# Reviewing a nanobody interface with a DUF1330 protein

The starting design was a 112-residue nanobody (VHH) modelled against a DUF1330 domain-containing protein from Roseobacteraceae. All structures and outcomes here were computed, so every statement about binding is a prediction rather than a measurement.

Target sequence: MVFRVTVHLWQTPGAARAFRQFEDQAMEIMRGYGAEITVEVPEGAEVPDEIHHLTFPSPAEFTAYRLDHRLQDLAPLREQGVQKTALFWPDGPPEA

Starting binder: EVQLVESGGGLVQAGGSLRLSCVASGITIINHAIAWYRQPPGNERDWVATIFGDDSSSADSVKGRFTVSRDNAKNTLYLQMNSLEPEDTATYYCWDWDENIWGQGTLVTVSS

Predicted starting complex, target first:
């Protein structure tokens, strides 16, 4: 059963290079867990900079992605480039 | 309004143990990936361990010695540190991946 996550992402002002570098590397890691990724770039004054629609093969792959040591090592780049994210759970959050 | 507050640091002899706490407010930590990082004196922050849901992962340098856990009723994350070495001396921070919020840190000093 596939597992869907919608992520709203806000770029740190002035940090477009770091934002892209982090997101490109994170997407590569996700794809290794079987994720399908669709990126939406909304327009407007009070919208996220990007919206990512993620589909993983199951909640287990999403959880493994979130815990992957390569992703954890990217934290300094993420801190520089990503102001914040908000996660939405079309299928409900992964099991607690 | 989201805050993370670490505590439990201190001075300990090599081989000893400490348990760090990270108390969260403004979020329910069960739905967030929360991590421990440490910053040794004069160095950059290094990843220690992350918990998400009921699963966790940790850096190879601490595997088998450090265990992360969560108490959902207290909205608190713990880092149990055993077999401490002088190289574990650092300020330990908890961090919320999604909110991009760090705590203020708690200092751990391991004497030889």
């Amino acid at each position: 059963m596939v597992f869907r996550v919608t992520v709203h992402l806000w770029q740190t002002p002035g940090a477009a290079r770091a934002f892209r570098q982090f997101e490109d590397q994170a997407m590569e890691i996700m794809r290794g867990y079987g994720a399908e990724i669709t990126v939406e770039v909304p327009e407007g004054a009070e919208v996220p900079d990007e919206i990512h629609h993620l589909t993983f093969p199951s909640p287990a792959e999403f959880t493994a992605y979130r815990l992957d040591h390569r992703l954890q090592d990217l934290a300094p780049l993420r801190e520089q480039g990503v102001q914040k994210t908000a996660l939405f759970w079309p299928d409900g959050p992964p099991e607690a | 309004e989201v805050q993370l507050v670490e505590s439990g640091g201190g001075l300990v002899q090599a081989g000893g143990s400490l348990r760090l706490s990270c108390v969260a407010s403004g979020i329910t930590i069960i739905n967030h990936a929360i991590a421990w990082y440490r910053q040794p004196p004069g160095n950059e922050r290094d990843w220690v361990a992350t918990i998400f849901g009921d699963d966790s992962s940790s850096a190879d340098s601490v595997k088998g010695r450090f265990t992360v856990s969560r108490d959902n009723a207290k909205n608190t994350l713990y880092l149990q540190m055993n077999s401490l070495e002088p190289e574990d001396t650092a300020t330990y921070y908890c961090w919320d991946w999604d909110e991009n919020i760090w705590g203020q840190g708690t200092l751990v000093t391991v004497s030889s």

Numbering runs sequentially along each chain, without an antibody scheme. The binder's CDR2 lay against a target helix, with F52 touching the target's F62, T63, R66, L67 and loop residue P94. In CDR3, W97 rested against target F22, L71, Q72 and R78, while D98 formed a salt bridge with R66 and hydrogen-bonded to strand residue T85. The binder's framework residues Y37, W47 and W102 covered the target's helical surface from H69 to E79.

Each mutant was built from and compared with the reference, the best design up to that point.

## F52Y/S57Y

F52Y/S57Y underperformed the starting design in silico by a wide margin. It had no reliable pose, so its new contacts were unknown. These CDR2 swaps added a hydroxyl to a ring in a largely nonpolar patch and replaced a serine bonded to the target's L67 backbone. Either could have spoiled the fit.

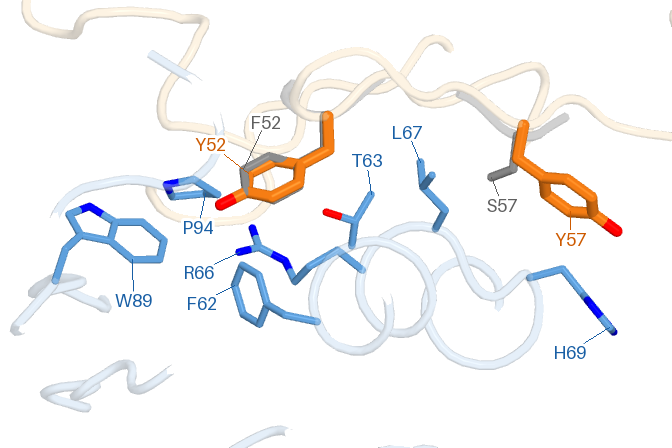
F52Y/S57Y near target F62, T63, R66, L67 and P94, with old side chains in gray, new ones in orange and target residues in blue. Dashes in these pictures mark polar contacts in a single prediction; the text goes by what most predictions agree on, which may be fewer bonds.

## A33S/S56T

A33S/S56T was expected to reduce affinity. The binder's A33, in CDR1, had only grazed target R66, and S56, in CDR2, had only grazed L67. The mutant could not be placed with confidence, and such marginal contacts did not explain why.

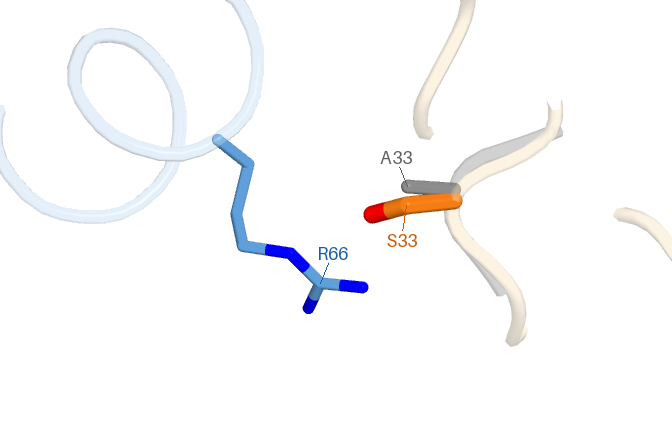
A33S beside target R66, with the mutant overlaid on the reference pose.

## W97E/N100F

W97E/N100F was predicted to destabilize the complex severely. In CDR3, a charged side chain replaced the indole lying against target F22 and L71, and a phenyl ring replaced the amide bonded to V82's backbone. The pose became uncertain, plausibly through lost aromatic packing, although the swaps were not separated.

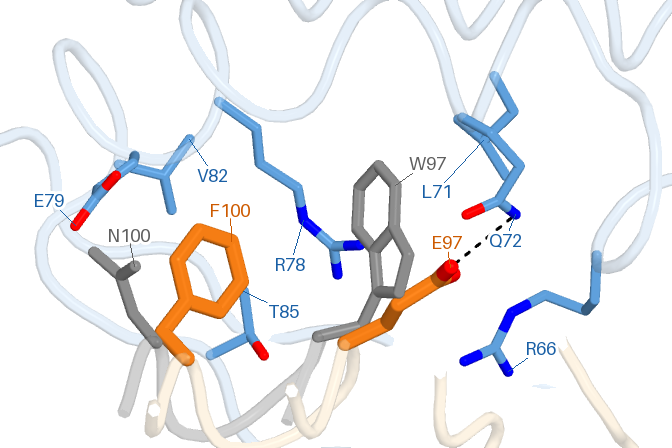
W97E/N100F among target L71, Q72, R78, E79 and V82.

## D55Y/D98F

A steep drop in affinity was expected for D55Y/D98F, which had no dependable pose. The binder's D55, in CDR2, had simply touched target T63. D98 had more to lose, because phenylalanine can neither pair with the charge of R66 nor hydrogen-bond to T85 through its side chain.

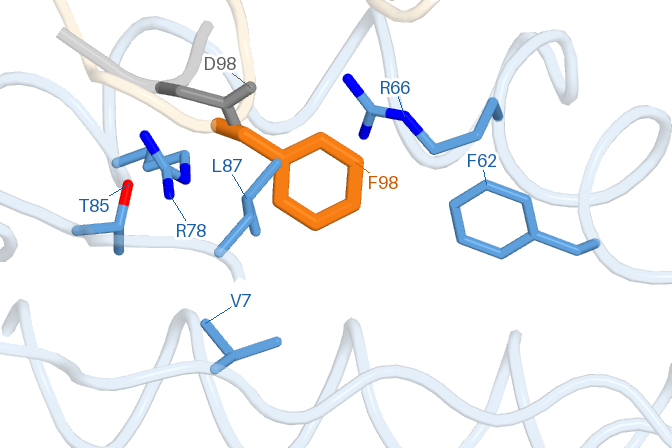
D98F near target R66, R78, T85 and L87.

## F52L/D98N

F52L/D98N fell far short of the reference in silico. Leucine offered less surface to the target's F62 patch, and asparagine kept aspartate's shape without the charge that paired with R66. Either loss might account for the failure to find a convincing pose.

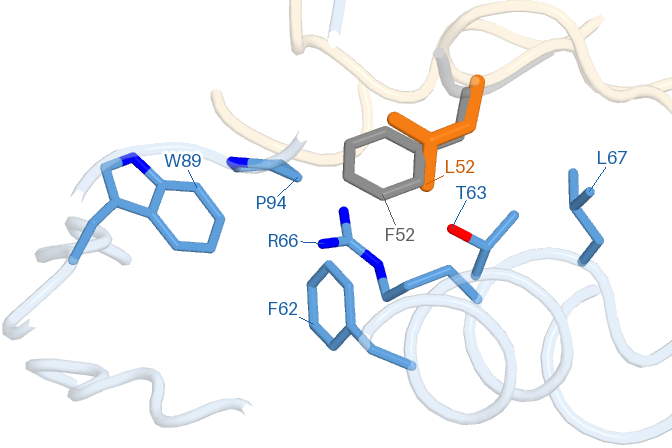
F52L facing target F62, T63, R66, L67 and P94.

## D55E/N100D

D55E/N100D was predicted to destabilize the complex. The binder's E55 still touched target T63, while D100 traded a hydrogen bond to V82's backbone for a salt bridge with R78. The new ion pair may not have repaid the lost bond and the cost of placing an acid near target E79.

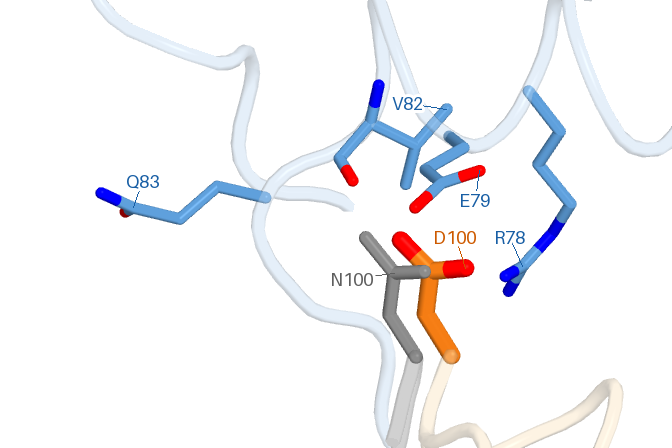
N100D beside target R78, E79, V82 and Q83.

## I30Q/D98G

I30Q/D98G was expected to reduce affinity sharply, and its placement was unresolved. The binder's I30, in CDR1, had hardly reached target A96. Glycine at 98 was the likelier cause, since it removed the side chain engaging R66, T85 and L87 and could loosen the loop.

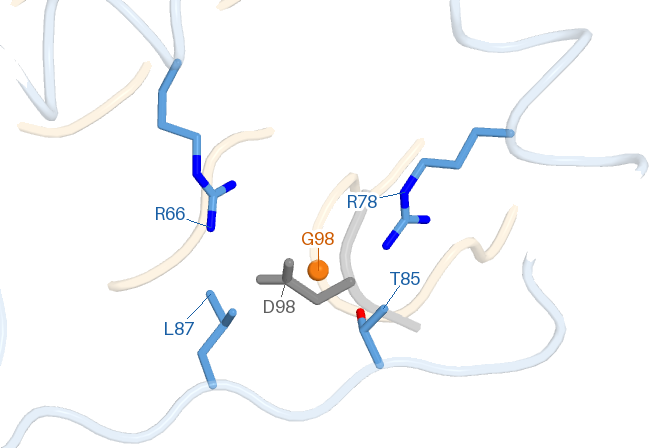
D98G near target R66, T85 and L87.

## F52W/D98F/N100S

In silico, F52W/D98F/N100S underperformed badly. It enlarged the CDR2 ring, shortened the side chain bonded to target V82 and again removed the acid facing R66. With three swaps and no trustworthy pose, the damage could not be apportioned.

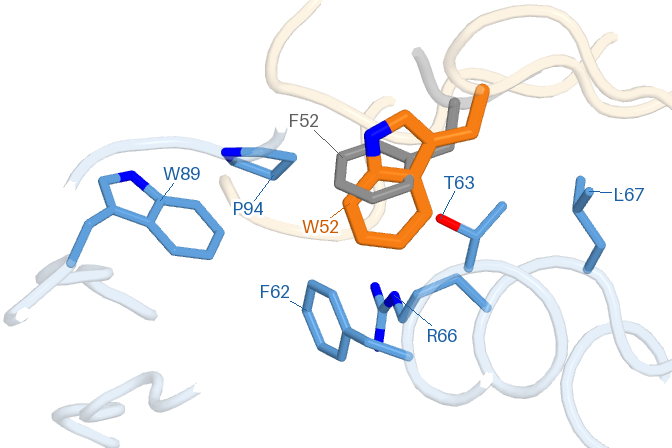
F52W among target F62, R66, L67, W89 and P94.

## S57T/W97H/N100D

The prediction for S57T/W97H/N100D was strong destabilization, with no settled pose. Threonine added a branch beside target L67, and histidine offered F22 and L71 a smaller, more polar ring. An earlier mutant with N100D had kept its pose, which pointed tentatively to the other two swaps.

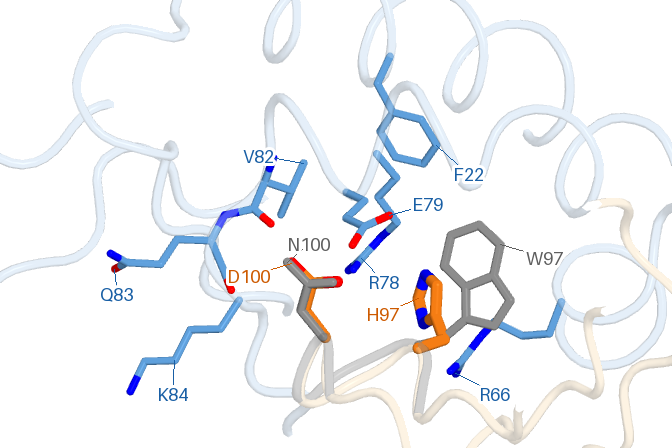
W97H/N100D near target F22, R66, R78, E79 and V82, overlaid on the reference pose.

## F52W/D54S

F52W/D54S performed on a par with the reference in silico and was not kept. The binder's W52 retained target F62, T63, R66 and P94, and exchanged L67 for W89. Position 54, also in CDR2, made no lasting contact in either form. The patch apparently had room for a larger aromatic ring.

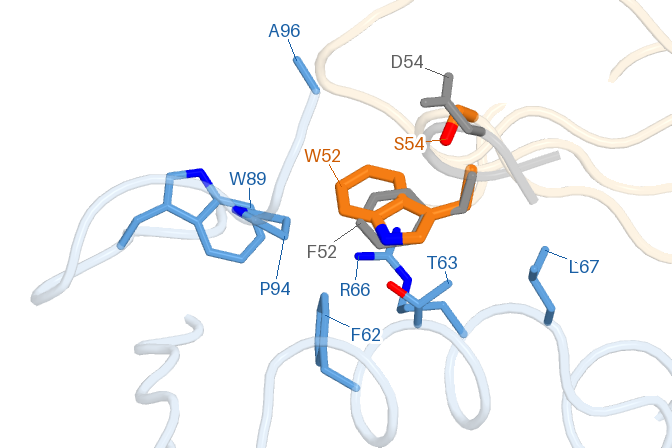
F52W/D54S near target F62, T63, R66, W89 and P94.

## F52Q/D55Y/S56W

F52Q/D55Y/S56W was expected to reduce affinity. Glutamine put a polar group where a ring had met target F62, L67 and P94, while the other swaps added bulk near T63 and L67. Poorer packing or crowding were both possible, but the pose was too uncertain to tell.

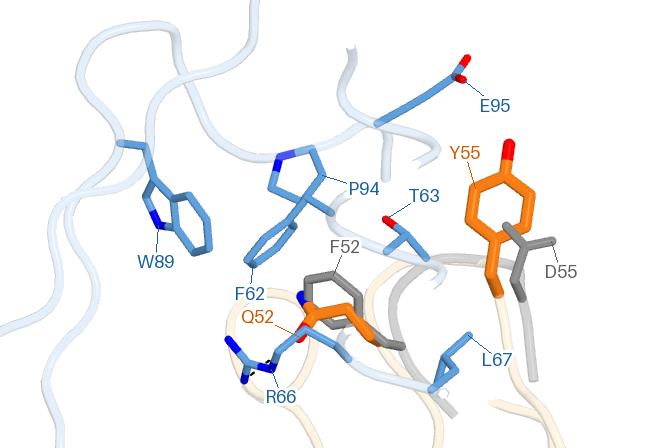
F52Q/D55Y beside target F62, T63, R66, L67 and P94.

## I30V/D98F

I30V/D98F was predicted to destabilize the complex greatly and yielded no credible pose. Valine only trimmed a binder residue at the fringe of the interface. This mutant therefore gave the clearest hint that phenylalanine was a poor substitute for the acid facing target R66.

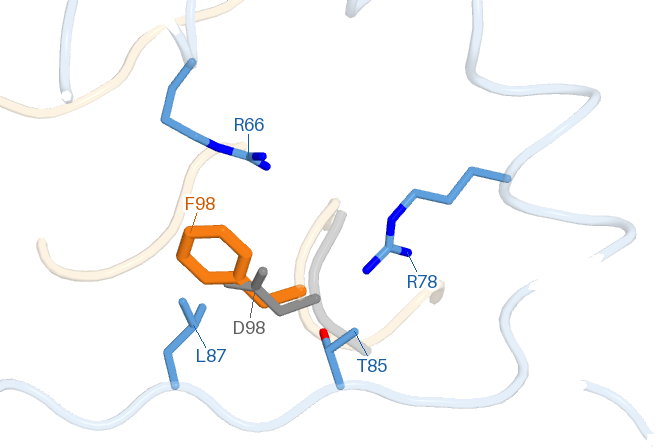
D98F facing target R66, T85 and L87.

## S58Y/D98E

S58Y/D98E outperformed the starting design in silico by a large margin and became the reference. The binder's E98 kept the salt bridge to target R66, the backbone pairing and side-chain bond with T85, and the contact with L87. Elsewhere, binder N31 gained a contact with target W89. Position 58, in CDR2, had no persistent contact before or after. Keeping the charge probably preserved the pose, but these contacts did not explain the size of the gain.

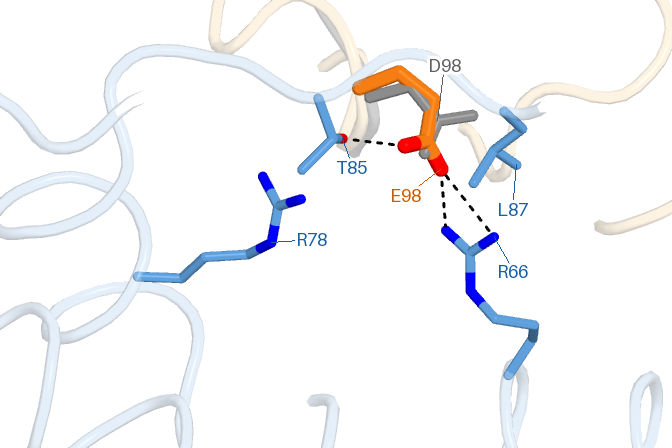
D98E with target R66, R78, T85 and L87.

## S56Y/W97Y

S56Y/W97Y was expected to reduce affinity substantially. The binder's Y97 gained hydrogen bonds to target R66 and R78 but gave up tryptophan's contacts with F22, Q72 and A75. Y56, like serine, only brushed L67. Binder N31 also lost target W89, and binder W95 lost E79. The lost packing may have outweighed the new polar bonds.

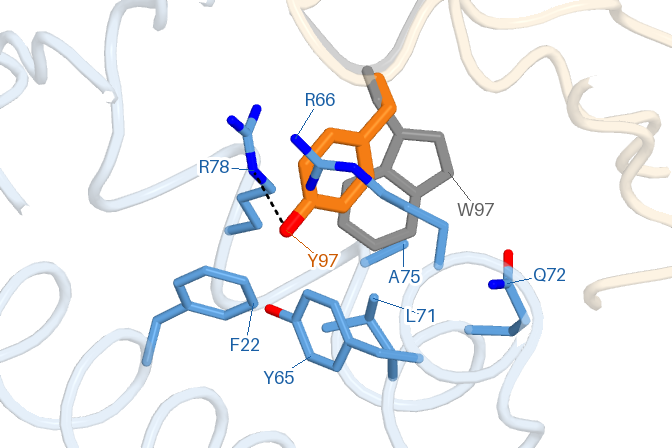
W97Y among target F22, R66, L71, Q72, A75 and R78.

## D55M/W97Y

D55M/W97Y was predicted to stabilize the complex, and both swaps were carried forward. This time Y97 held target F22 along with R66, L71 and R78, and hydrogen-bonded to R78, although binder W95 again lost E79. M55 touched target T63 as aspartate had, but without a charge to desolvate. That change or the retained F22 contact may have helped, and tyrosine's value seemed to depend on its context.

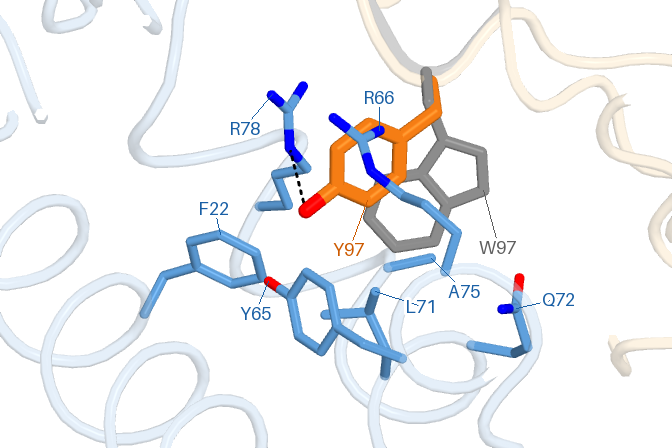
W97Y surrounded by target F22, Y65, R66, L71 and R78.

## Y97K/N100D

Y97K/N100D underperformed heavily in silico and lacked a reliable pose. Lysine replaced the ring with a positive charge near target R66 and R78. Aspartate replaced an amide that, in this reference, bonded to the backbones of E79 and V82. Like-charge repulsion was plausible at both positions.

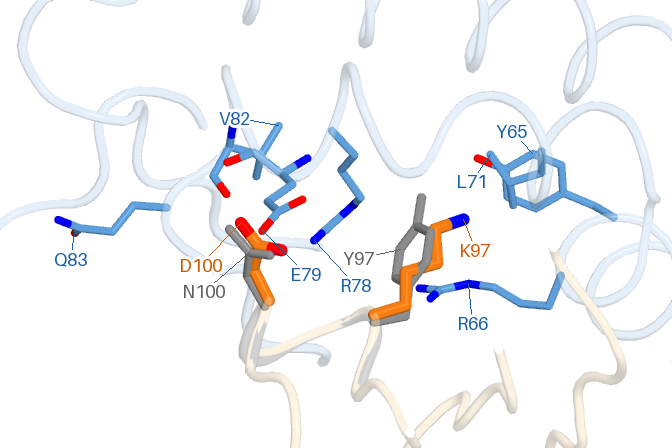
Y97K/N100D near target R66, L71, R78, E79 and V82, overlaid on the reference pose.

## A33S/E98D/N100V

A33S/E98D/N100V was expected to enhance affinity and took over as the reference. The binder's S33 formed a hydrogen bond to target R66. D98 kept the salt bridge and the backbone bonds with T85, but lost the side-chain bond to T85 and the L87 contact. V100 exchanged asparagine's hydrogen bonds for packing against R78 and Q83. Binder W95 regained target E79, and W102 reached A75. Closer packing may have driven the gain, though no swap was isolated.

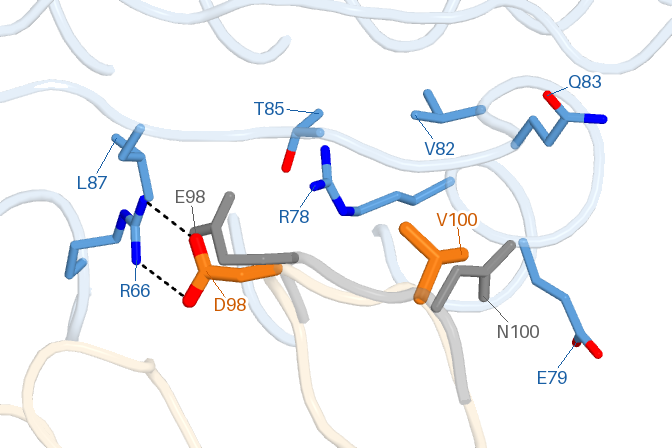
E98D/N100V beside target R66, R78, Q83, T85 and L87.

## N31D/S33A/S56Y

N31D/S33A/S56Y left predicted affinity about the same, so the reference stood. Binder position 31, in CDR1, left target P93 and only skimmed R66, while A33 lost its hydrogen bond to R66 and Y97 stopped packing against it. Y56 remained marginal at L67. The serine bond thus looked dispensable, unless another swap compensated.

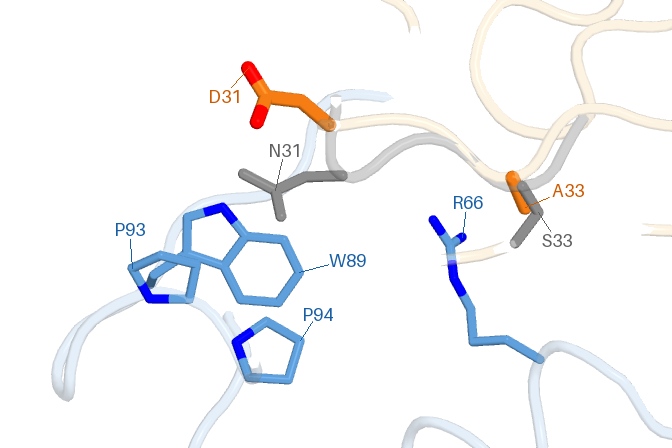
N31D/S33A near target R66, W89, P93 and P94.

## S56L/V100L

S56L/V100L was predicted to cause a major loss of stability, and no convincing pose emerged. Leucine may have fitted against target R78 and Q83 less well than compact valine did. Position 56 had accommodated tyrosine, so bulk alone was an unlikely explanation there, but L56 could not be excluded.

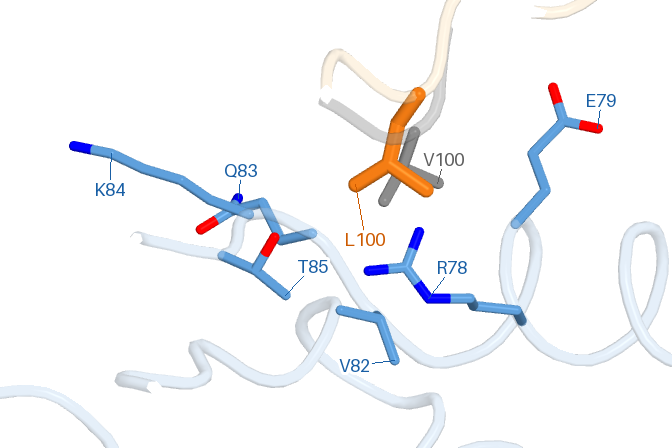
V100L beside target R78, E79, V82 and Q83.

## The final design and what the predictions favor

The best design carried A33S/D55M/S58Y/W97Y/N100V, with position 98 back at aspartate. It far outperformed the start in silico and had a confidently modelled interface.

Final binder: EVQLVESGGGLVQAGGSLRLSCVASGITIINHSIAWYRQPPGNERDWVATIFGDMSSYADSVKGRFTVSRDNAKNTLYLQMNSLEPEDTATYYCWDYDEVIWGQGTLVTVSS

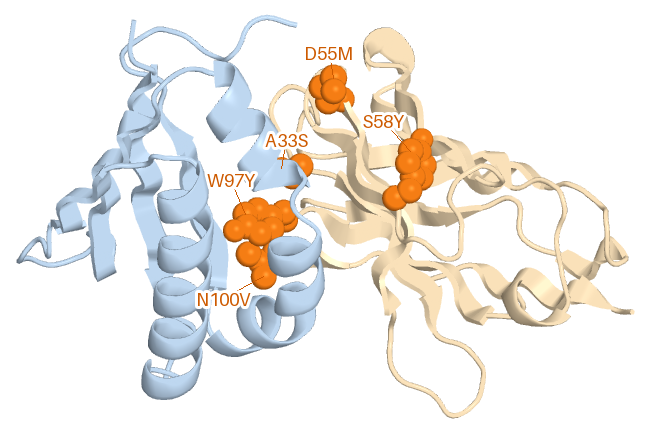
The whole final complex, with the target in pale blue, the binder in pale orange and side chains that differ from the start as orange spheres.

The predictions favored, most consistently, an acid at binder position 98, paired with target R66 while its backbone bonded to T85. Aspartate and glutamate both served, whereas every mutant with phenylalanine, asparagine or glycine there fared much worse.

They also favored large aromatic side chains at two binder positions: phenylalanine or tryptophan at 52, against target F62 and P94, and tryptophan or tyrosine at 97, against F22, L71 and R78. Mutants with tyrosine, leucine or glutamine at 52, or glutamate, histidine or lysine at 97, all lost ground, though always alongside other swaps.

Binder position 100 suited valine or asparagine, while aspartate, leucine, phenylalanine and serine appeared only in poorer mutants. Serine at 57, bonded to target L67's backbone, was never replaced with a gain. M55 and Y58 arrived in improved mutants without individual proof of benefit, and the untested binder residues Y37, W47, T50, W95 and W102 supplied the broad contact around target Q72, A75 and E79. Overall, the models favored preserving that surface and the acid at 98, and disfavored trading aromatic packing for extra charge.